The starting design was a 94-residue minibinder that laid its second and third helices against a largely hydrophobic face of the target, an Asp23/Gls24 family envelope stress response protein from Bacillota.

Target sequence: MGEDTLNISGLETPLGQLKVTNEVIAILSGIAAMEEDGVYAMSGGITGELAQALGIKNLSKGVKIETDEEGIHVNIYVIVELGVRIPDVAWSIQEKVKKMVEKMTGSKVAEVNIHVQGVNIFKGKENLNENI

Starting binder: SVKEYEKLYKRFQKALKKLEKKSNSKRIRMVLKIAKSKLKEFRKKIKEAKKIEKKGEKPSKKLKKVIEELKKDYEVLMALLFLLVQYEEEEASN

The two are predicted to dock like this:
């Protein structure tokens, strides 16, 4: 894996060649963010509606990727669980995303910015008296 | 070209079923759920493309867009499969 410094050549796989695009990086970043227990969901970005569970439709909508001479710039938009310590969750996401993206691409991640766009407060209320 | 995507769909489906049987870790289950959802979208777009071809319509903006979306879905599915294989290897080596 770590043999590809820029991931331009693609990787041979049993099913074909892997191409690493900004969309692929965005999906991987979203997965890394969702692995954090304090993250309820990926947001739909600046135009997103209420967050969709696990971002089943499109994880990349909650991630914006830019690449320049300093490296990869990742912007992640999340909704967190009620009661989390937001700075701690944000730092954990940054670490996970940086590690994932650098491992998969072989390229430097210049920054990871975490945008908390909301807090999930509905799980407890959703269980209360909805069908009574 | 739609025929090629049908072959890829079946190969992805088989690979995900095999990986699902090998591991039950939380992160693998999460990525499998995402991959299955994307694969379902991929299949729907293949069916849409086949319907357009079956009507005998000329290449249209709609058909070209569906084919472009299939290419994007393929790239995402490959990345998810690669990640799943990597996770499975890490867990097998402990």

The binder's second helix rested on the target's Ile31, Met34 and Glu35, while its third ran from the target's Leu15 loop past Val24 to Lys103 and Met104. All structures and effects here came from comparing computed models, and none was measured. Each trial altered the best design so far, called the parent. Replaced residues always belong to the binder, and the partners they touch to the target.

The first trial changed Phe12 to Leu and Phe82 to Trp. Phe12 had no steady partner, while Phe82 lay against the target's Leu18 and Met104. Introducing the pair was predicted to raise binding, and it became the parent. The binder shifted, Leu12 met Leu15, and Trp82 added Leu11, Thr13 and Leu28 to the old partners. The larger ring probably filled this hydrophobic patch more fully, though either replacement could have contributed.

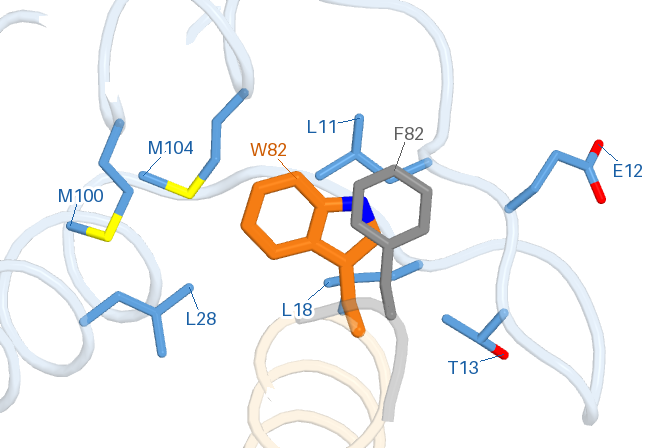
Phe82 to Trp among the target's Leu11, Leu18, Leu28 and Met104, with the old side chain gray, the new one orange and target residues blue. In every panel, a dashed line is a polar contact in that particular model; the text goes by what most predictions agree on, which may be fewer bonds.

The second trial changed Lys33 to Ile and Glu41 to Asp, neither of which had a lasting target contact. When these went into the binder, predicted affinity held, and the parent stayed. Ile33 only grazed Leu50 and Asp41 found no partner, suggesting that both lay outside the main interface.

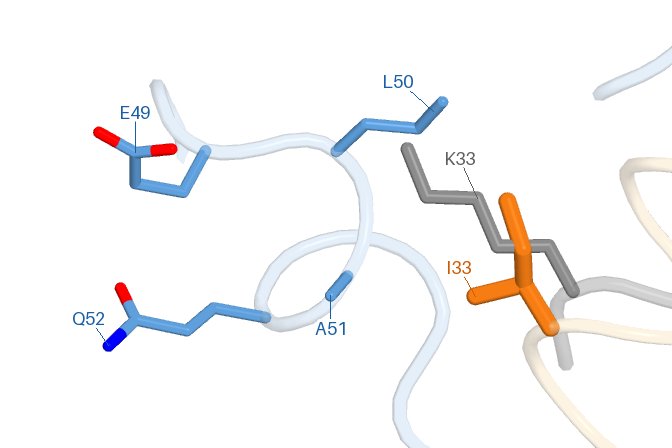
Lys33 to Ile near the target's Glu49 and Leu50.

Next came Ile34 to Val and Ala79 to Val. Ile34 had touched the target's Ile31 and Ile56, and Ala79 its Leu18, Val24 and Leu28. Basically, the pair pushed modelled binding far downward and was dropped. In a shifted pose, Val34 lost Ile31, while Val79 kept Val24 but traded the leucines for Met104. A branched side chain may have fitted poorly where alanine had nestled, although shortening residue 34 could also have mattered.

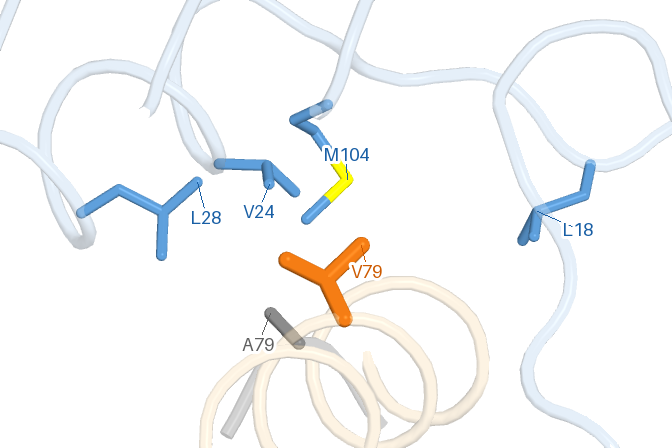
Ala79 to Val beside the target's Leu18, Val24, Leu28 and Met104.

The fourth trial combined Glu41 to Asp with Val76 to Thr. Glu41 had no regular partner, and Val76 rested on the target's Ile27 and Ile56. Introducing both was expected to leave binding intact, so the parent remained. Thr76 retained only Ile56, but its valine-like shape may have made the hydroxyl tolerable.

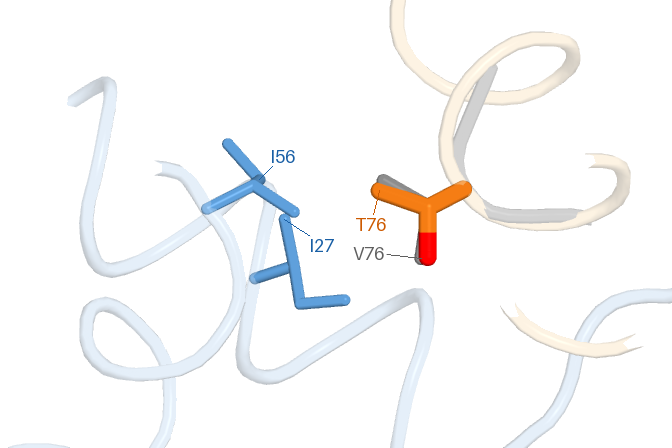
Val76 to Thr beside the target's Ile27 and Ile56.

The fifth trial changed Lys38 to Asn and Leu80 to Arg, both of which had leaned on the target's Ile56. With these in the binder, predicted affinity fell sharply, and they were discarded. No reliable pose emerged, so new contacts could not be read. Burying arginine's charge among hydrophobic side chains was a plausible cause.

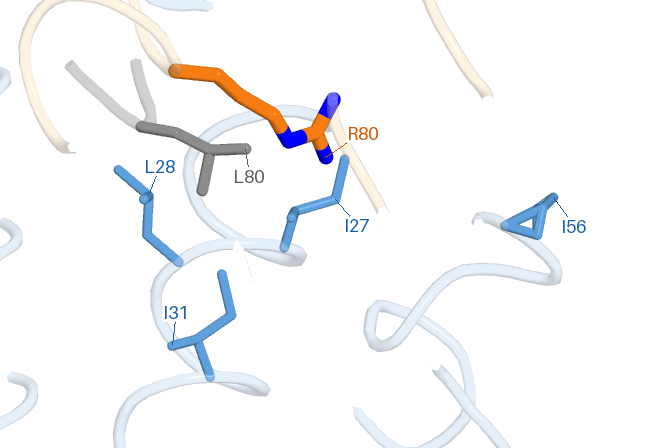
Leu80 to Arg near the target's Ile27, Leu28, Ile31 and Ile56.

Lys72 to Leu and Tyr87 to Lys followed. Lys72 had brushed the target's Glu23, while Tyr87 both pressed against Glu35 and hydrogen-bonded to it. The pair pushed computed binding downward and was not kept. Leu72 still only brushed Glu23, and Lys87 formed a salt bridge with Glu35. An exposed charge pair probably did not repay the loss of the ring's packing.

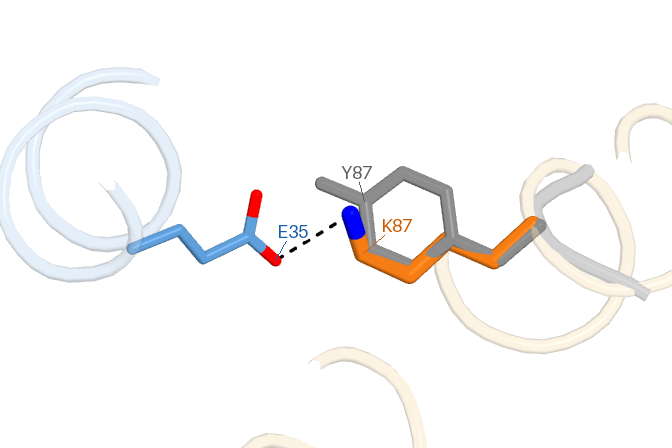
Tyr87 to Lys beside the target's Glu35.

The seventh trial changed Arg11 to Ala and Glu41 to Lys. Arg11 had touched the target's Leu15, and Glu41 nothing consistently. Introducing them was predicted to leave binding about level, and the parent stood. Ala11 still reached Leu15, and Lys41 hydrogen-bonded to the backbone of Leu54. Gains and losses elsewhere, mostly around the Leu15 loop, may have balanced.

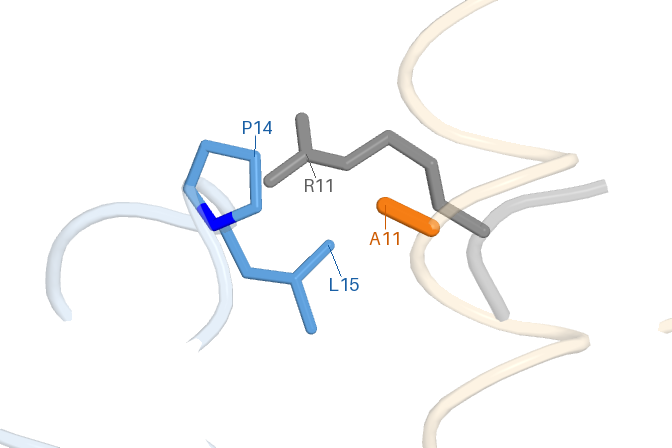
Arg11 to Ala near the target's Pro14 and Leu15.

The eighth trial changed Met30 to Glu and Val31 to Ile. Met30 had lain across the target's Met34 and Glu35, while Val31 skimmed Ile31 and Glu35. When both went in, modelled affinity fell, and they were set aside. The new isoleucine remained marginal, Glu30 had no stable contact, and the binder's Lys26 lost its salt bridge to the target's Asp37. A negative charge was probably unwelcome near these acidic residues.

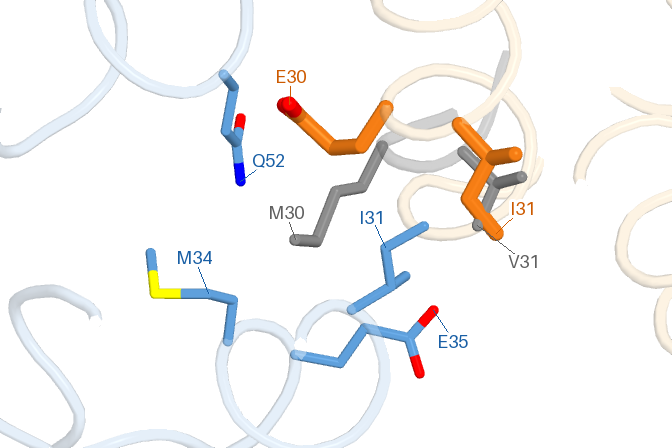
Met30 to Glu and Val31 to Ile facing the target's Ile31, Met34 and Glu35.

The ninth trial changed Lys72 to Arg and Glu75 to Asn. The old residues had only grazed the target's Glu23 and Leu18, respectively. Basically, the pair pushed predicted binding upward, and it was carried forward as the new parent. Arg72 lay against Glu23 and formed a salt bridge, while Asn75 settled on Lys19 and hydrogen-bonded to its backbone. Arginine's reach and asparagine's amide seemed to suit this polar rim, though their shares could not be separated.

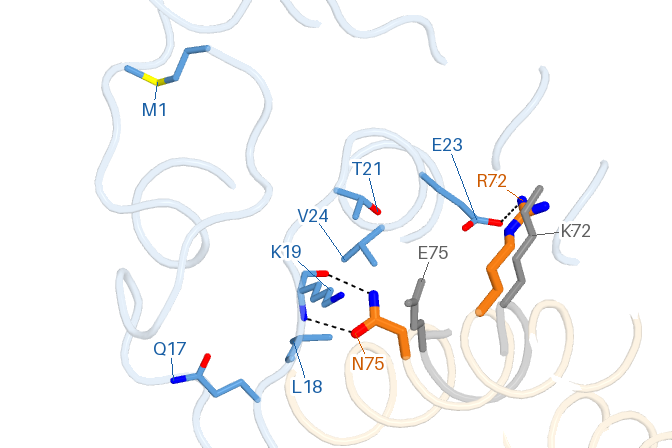
Glu75 to Asn and Lys72 to Arg near the target's Leu18, Lys19 and Glu23.

Then came Tyr74 to Phe and Ala79 to Asp. Tyr74 had lightly touched the target's Leu15, and Ala79 sat among Leu18, Val24 and Leu28. Introducing these was predicted to lower binding greatly, so the parent was retained. The binder adopted a different pose, with Phe74 lacking a steady partner and Asp79 touching Val20 and Val24 and hydrogen-bonding to Thr21. The carboxylate was probably too costly to bury in alanine's place.

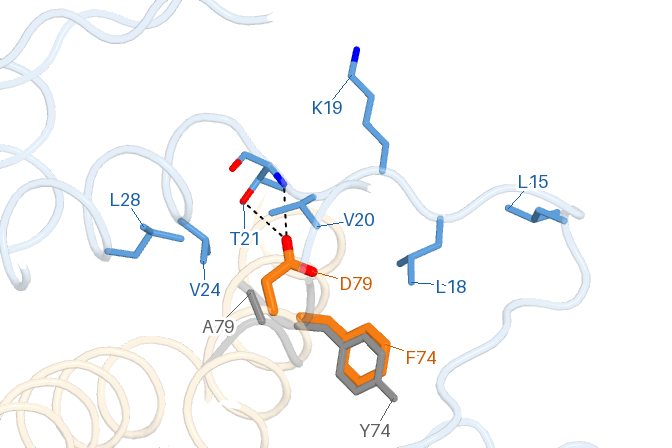
Ala79 to Asp and Tyr74 to Phe near the target's Leu15, Val20, Thr21 and Val24.

The eleventh trial changed Ile34 to Asp and Ala79 to Ser. Ile34 had contacted the target's Ile31, Leu54 and Ile56, and Ala79 its Leu18, Val24 and Leu28. With both in place, computed affinity fell steeply, and neither was kept. The model gave no trustworthy pose. Each replacement put a polar group on a hydrophobic patch, a likely penalty.

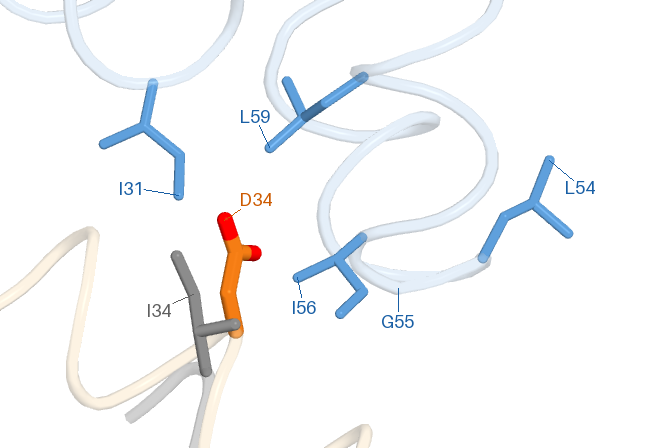
Ile34 to Asp near the target's Ile31, Leu54 and Ile56.

The twelfth trial changed Met30 to Ser and Val31 to Leu. Met30 by then touched the target's Ile31, Met34, Glu35 and Leu54, while Val31 only skimmed Ile31 and Glu35. The pair moved predicted binding essentially nowhere, leaving the parent in place. Ser30 lost methionine's contacts, but the binder's Leu31 settled onto the target's Ile31, perhaps compensating. Methionine thus appeared dispensable, supporting charge as an explanation for the earlier glutamate result.

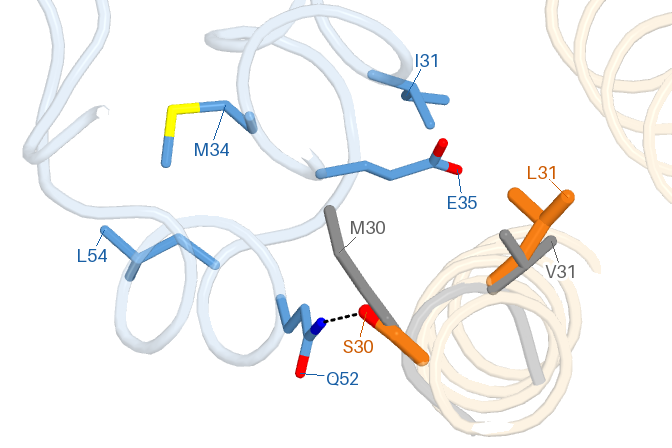
Met30 to Ser and Val31 to Leu facing the target's Ile31, Met34, Glu35 and Leu54.

Arg72 to Asp was then paired with Trp82 to Phe. Arg72 had bridged to the target's Glu23, and Trp82 had spanned Leu11, Leu18, Leu28, Met100 and Met104. Introducing the pair was expected to lower binding markedly, and it was dropped. The pose shifted, Asp72 had no steady partner, and Phe82 touched Ile8, Ser9 and Met104. Repulsion from Glu23 and a smaller ring could both have contributed.

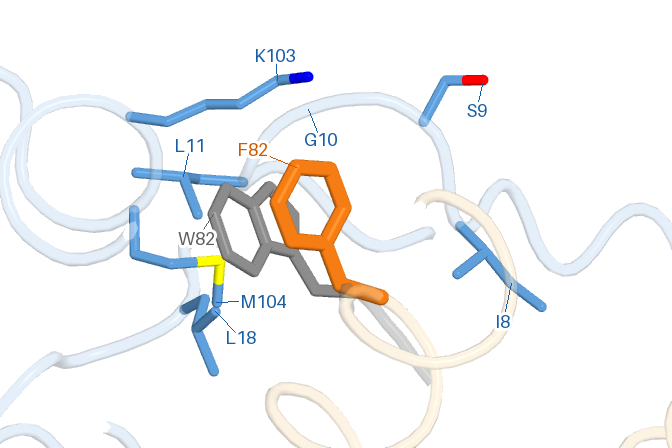
Trp82 to Phe near the target's Ile8, Ser9, Leu18 and Met104.

The fourteenth trial changed Lys33 to Arg and Leu83 to Tyr. Lys33 had no lasting contact, while Leu83 rested on the target's Leu28 and Ile31. When these went in, predicted affinity fell, and the parent stayed. Arg33 grazed Leu54, and Tyr83 kept leucine's partners, reached Met100 and hydrogen-bonded to Glu35. Those additions did not explain the decline, but the bulky ring may have disturbed the second helix, where the binder's Lys26 lost Asp37 and its Met30 lost Ile31.

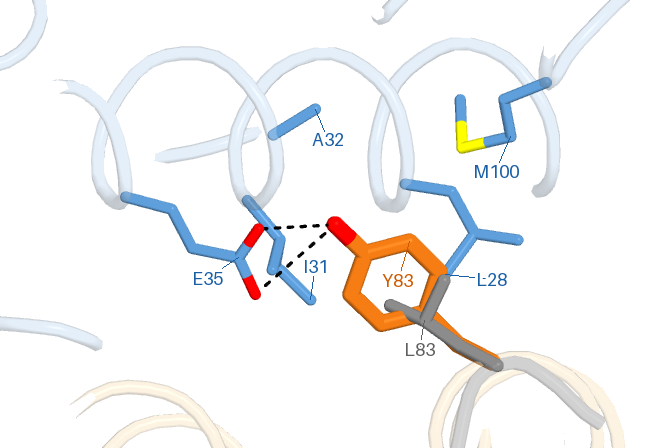
Leu83 to Tyr among the target's Leu28, Ile31, Glu35 and Met100.

The fifteenth trial changed Arg72 to Tyr and Trp82 to Phe, at the salt bridge to the target's Glu23 and the patch around Leu18, Leu28 and Met104. Basically, this pushed modelled binding far downward, and it was not adopted. Tyr72 hydrogen-bonded to Glu23, but the pose shifted and Phe82 held only Lys103 and Met104. Both returns to phenylalanine pointed to tryptophan's importance, although both also removed Arg72.

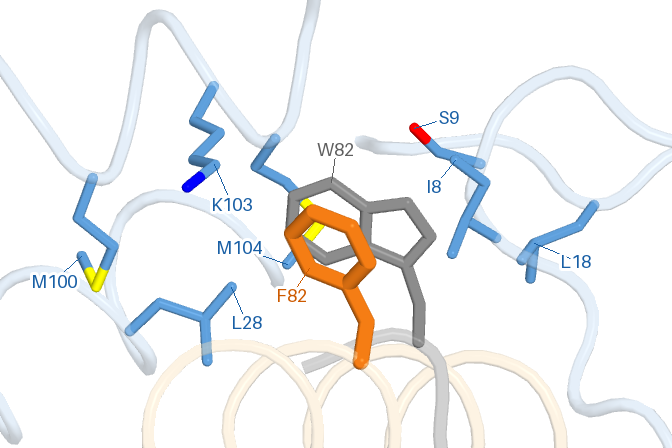
Trp82 to Phe near the target's Leu18, Leu28, Lys103 and Met104.

The sixteenth trial changed Val76 to Trp and Ala79 to Met. Val76 had touched the target's Ile27, and Ala79 its Leu18, Val24 and Leu28. Introducing these was predicted to lower binding severely, so the parent was kept. No dependable pose was found. The larger side chains probably prevented the helix from lying close to the target.

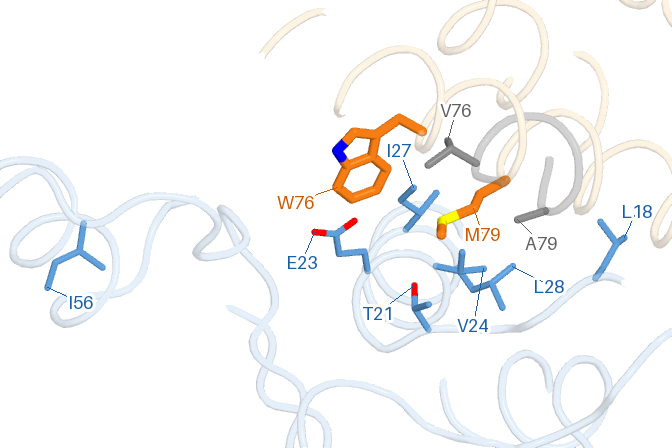
Ala79 to Met and Val76 to Trp near the target's Leu18, Val24, Ile27 and Leu28.

The best design overall came from the ninth trial and carried Phe12 to Leu, Lys72 to Arg, Glu75 to Asn and Phe82 to Trp. Its interface was modelled with confidence, and its predicted binding was far better than the start's.

Final binder: SVKEYEKLYKRLQKALKKLEKKSNSKRIRMVLKIAKSKLKEFRKKIKEAKKIEKKGEKPSKKLKKVIEELKRDYNVLMALLWLLVQYEEEEASN

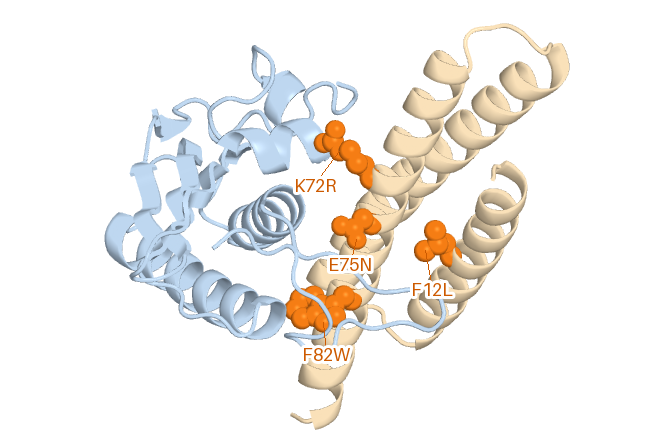
The final complex, with the target pale blue, the binder pale orange and side chains differing from the start shown as orange spheres.

The predictions favored a closely fitted hydrophobic center on the binder's third helix: tryptophan at 82 against the target's Leu18, Leu28 and Met104, alanine at 79 against Val24, leucine at 80 and 83, and a compact side chain at 76. Isoleucine at 34 covered the target's Ile31 and Ile56. Around the rim they favored arginine at 72 for Glu23, asparagine at 75 for the Lys19 backbone, and tyrosine at 87 for Glu35. Binder positions 11, 33 and 41 appeared tolerant.

Since replacements came in pairs, these assignments remained inferences. The predictions argued against charge at binder positions 34, 79 and 80, acidic residues at 30 and 72, extra bulk at 76, 79 and 83, and a smaller ring at 82. A new hydrogen bond or salt bridge did not appear to repay the loss of a good hydrophobic fit.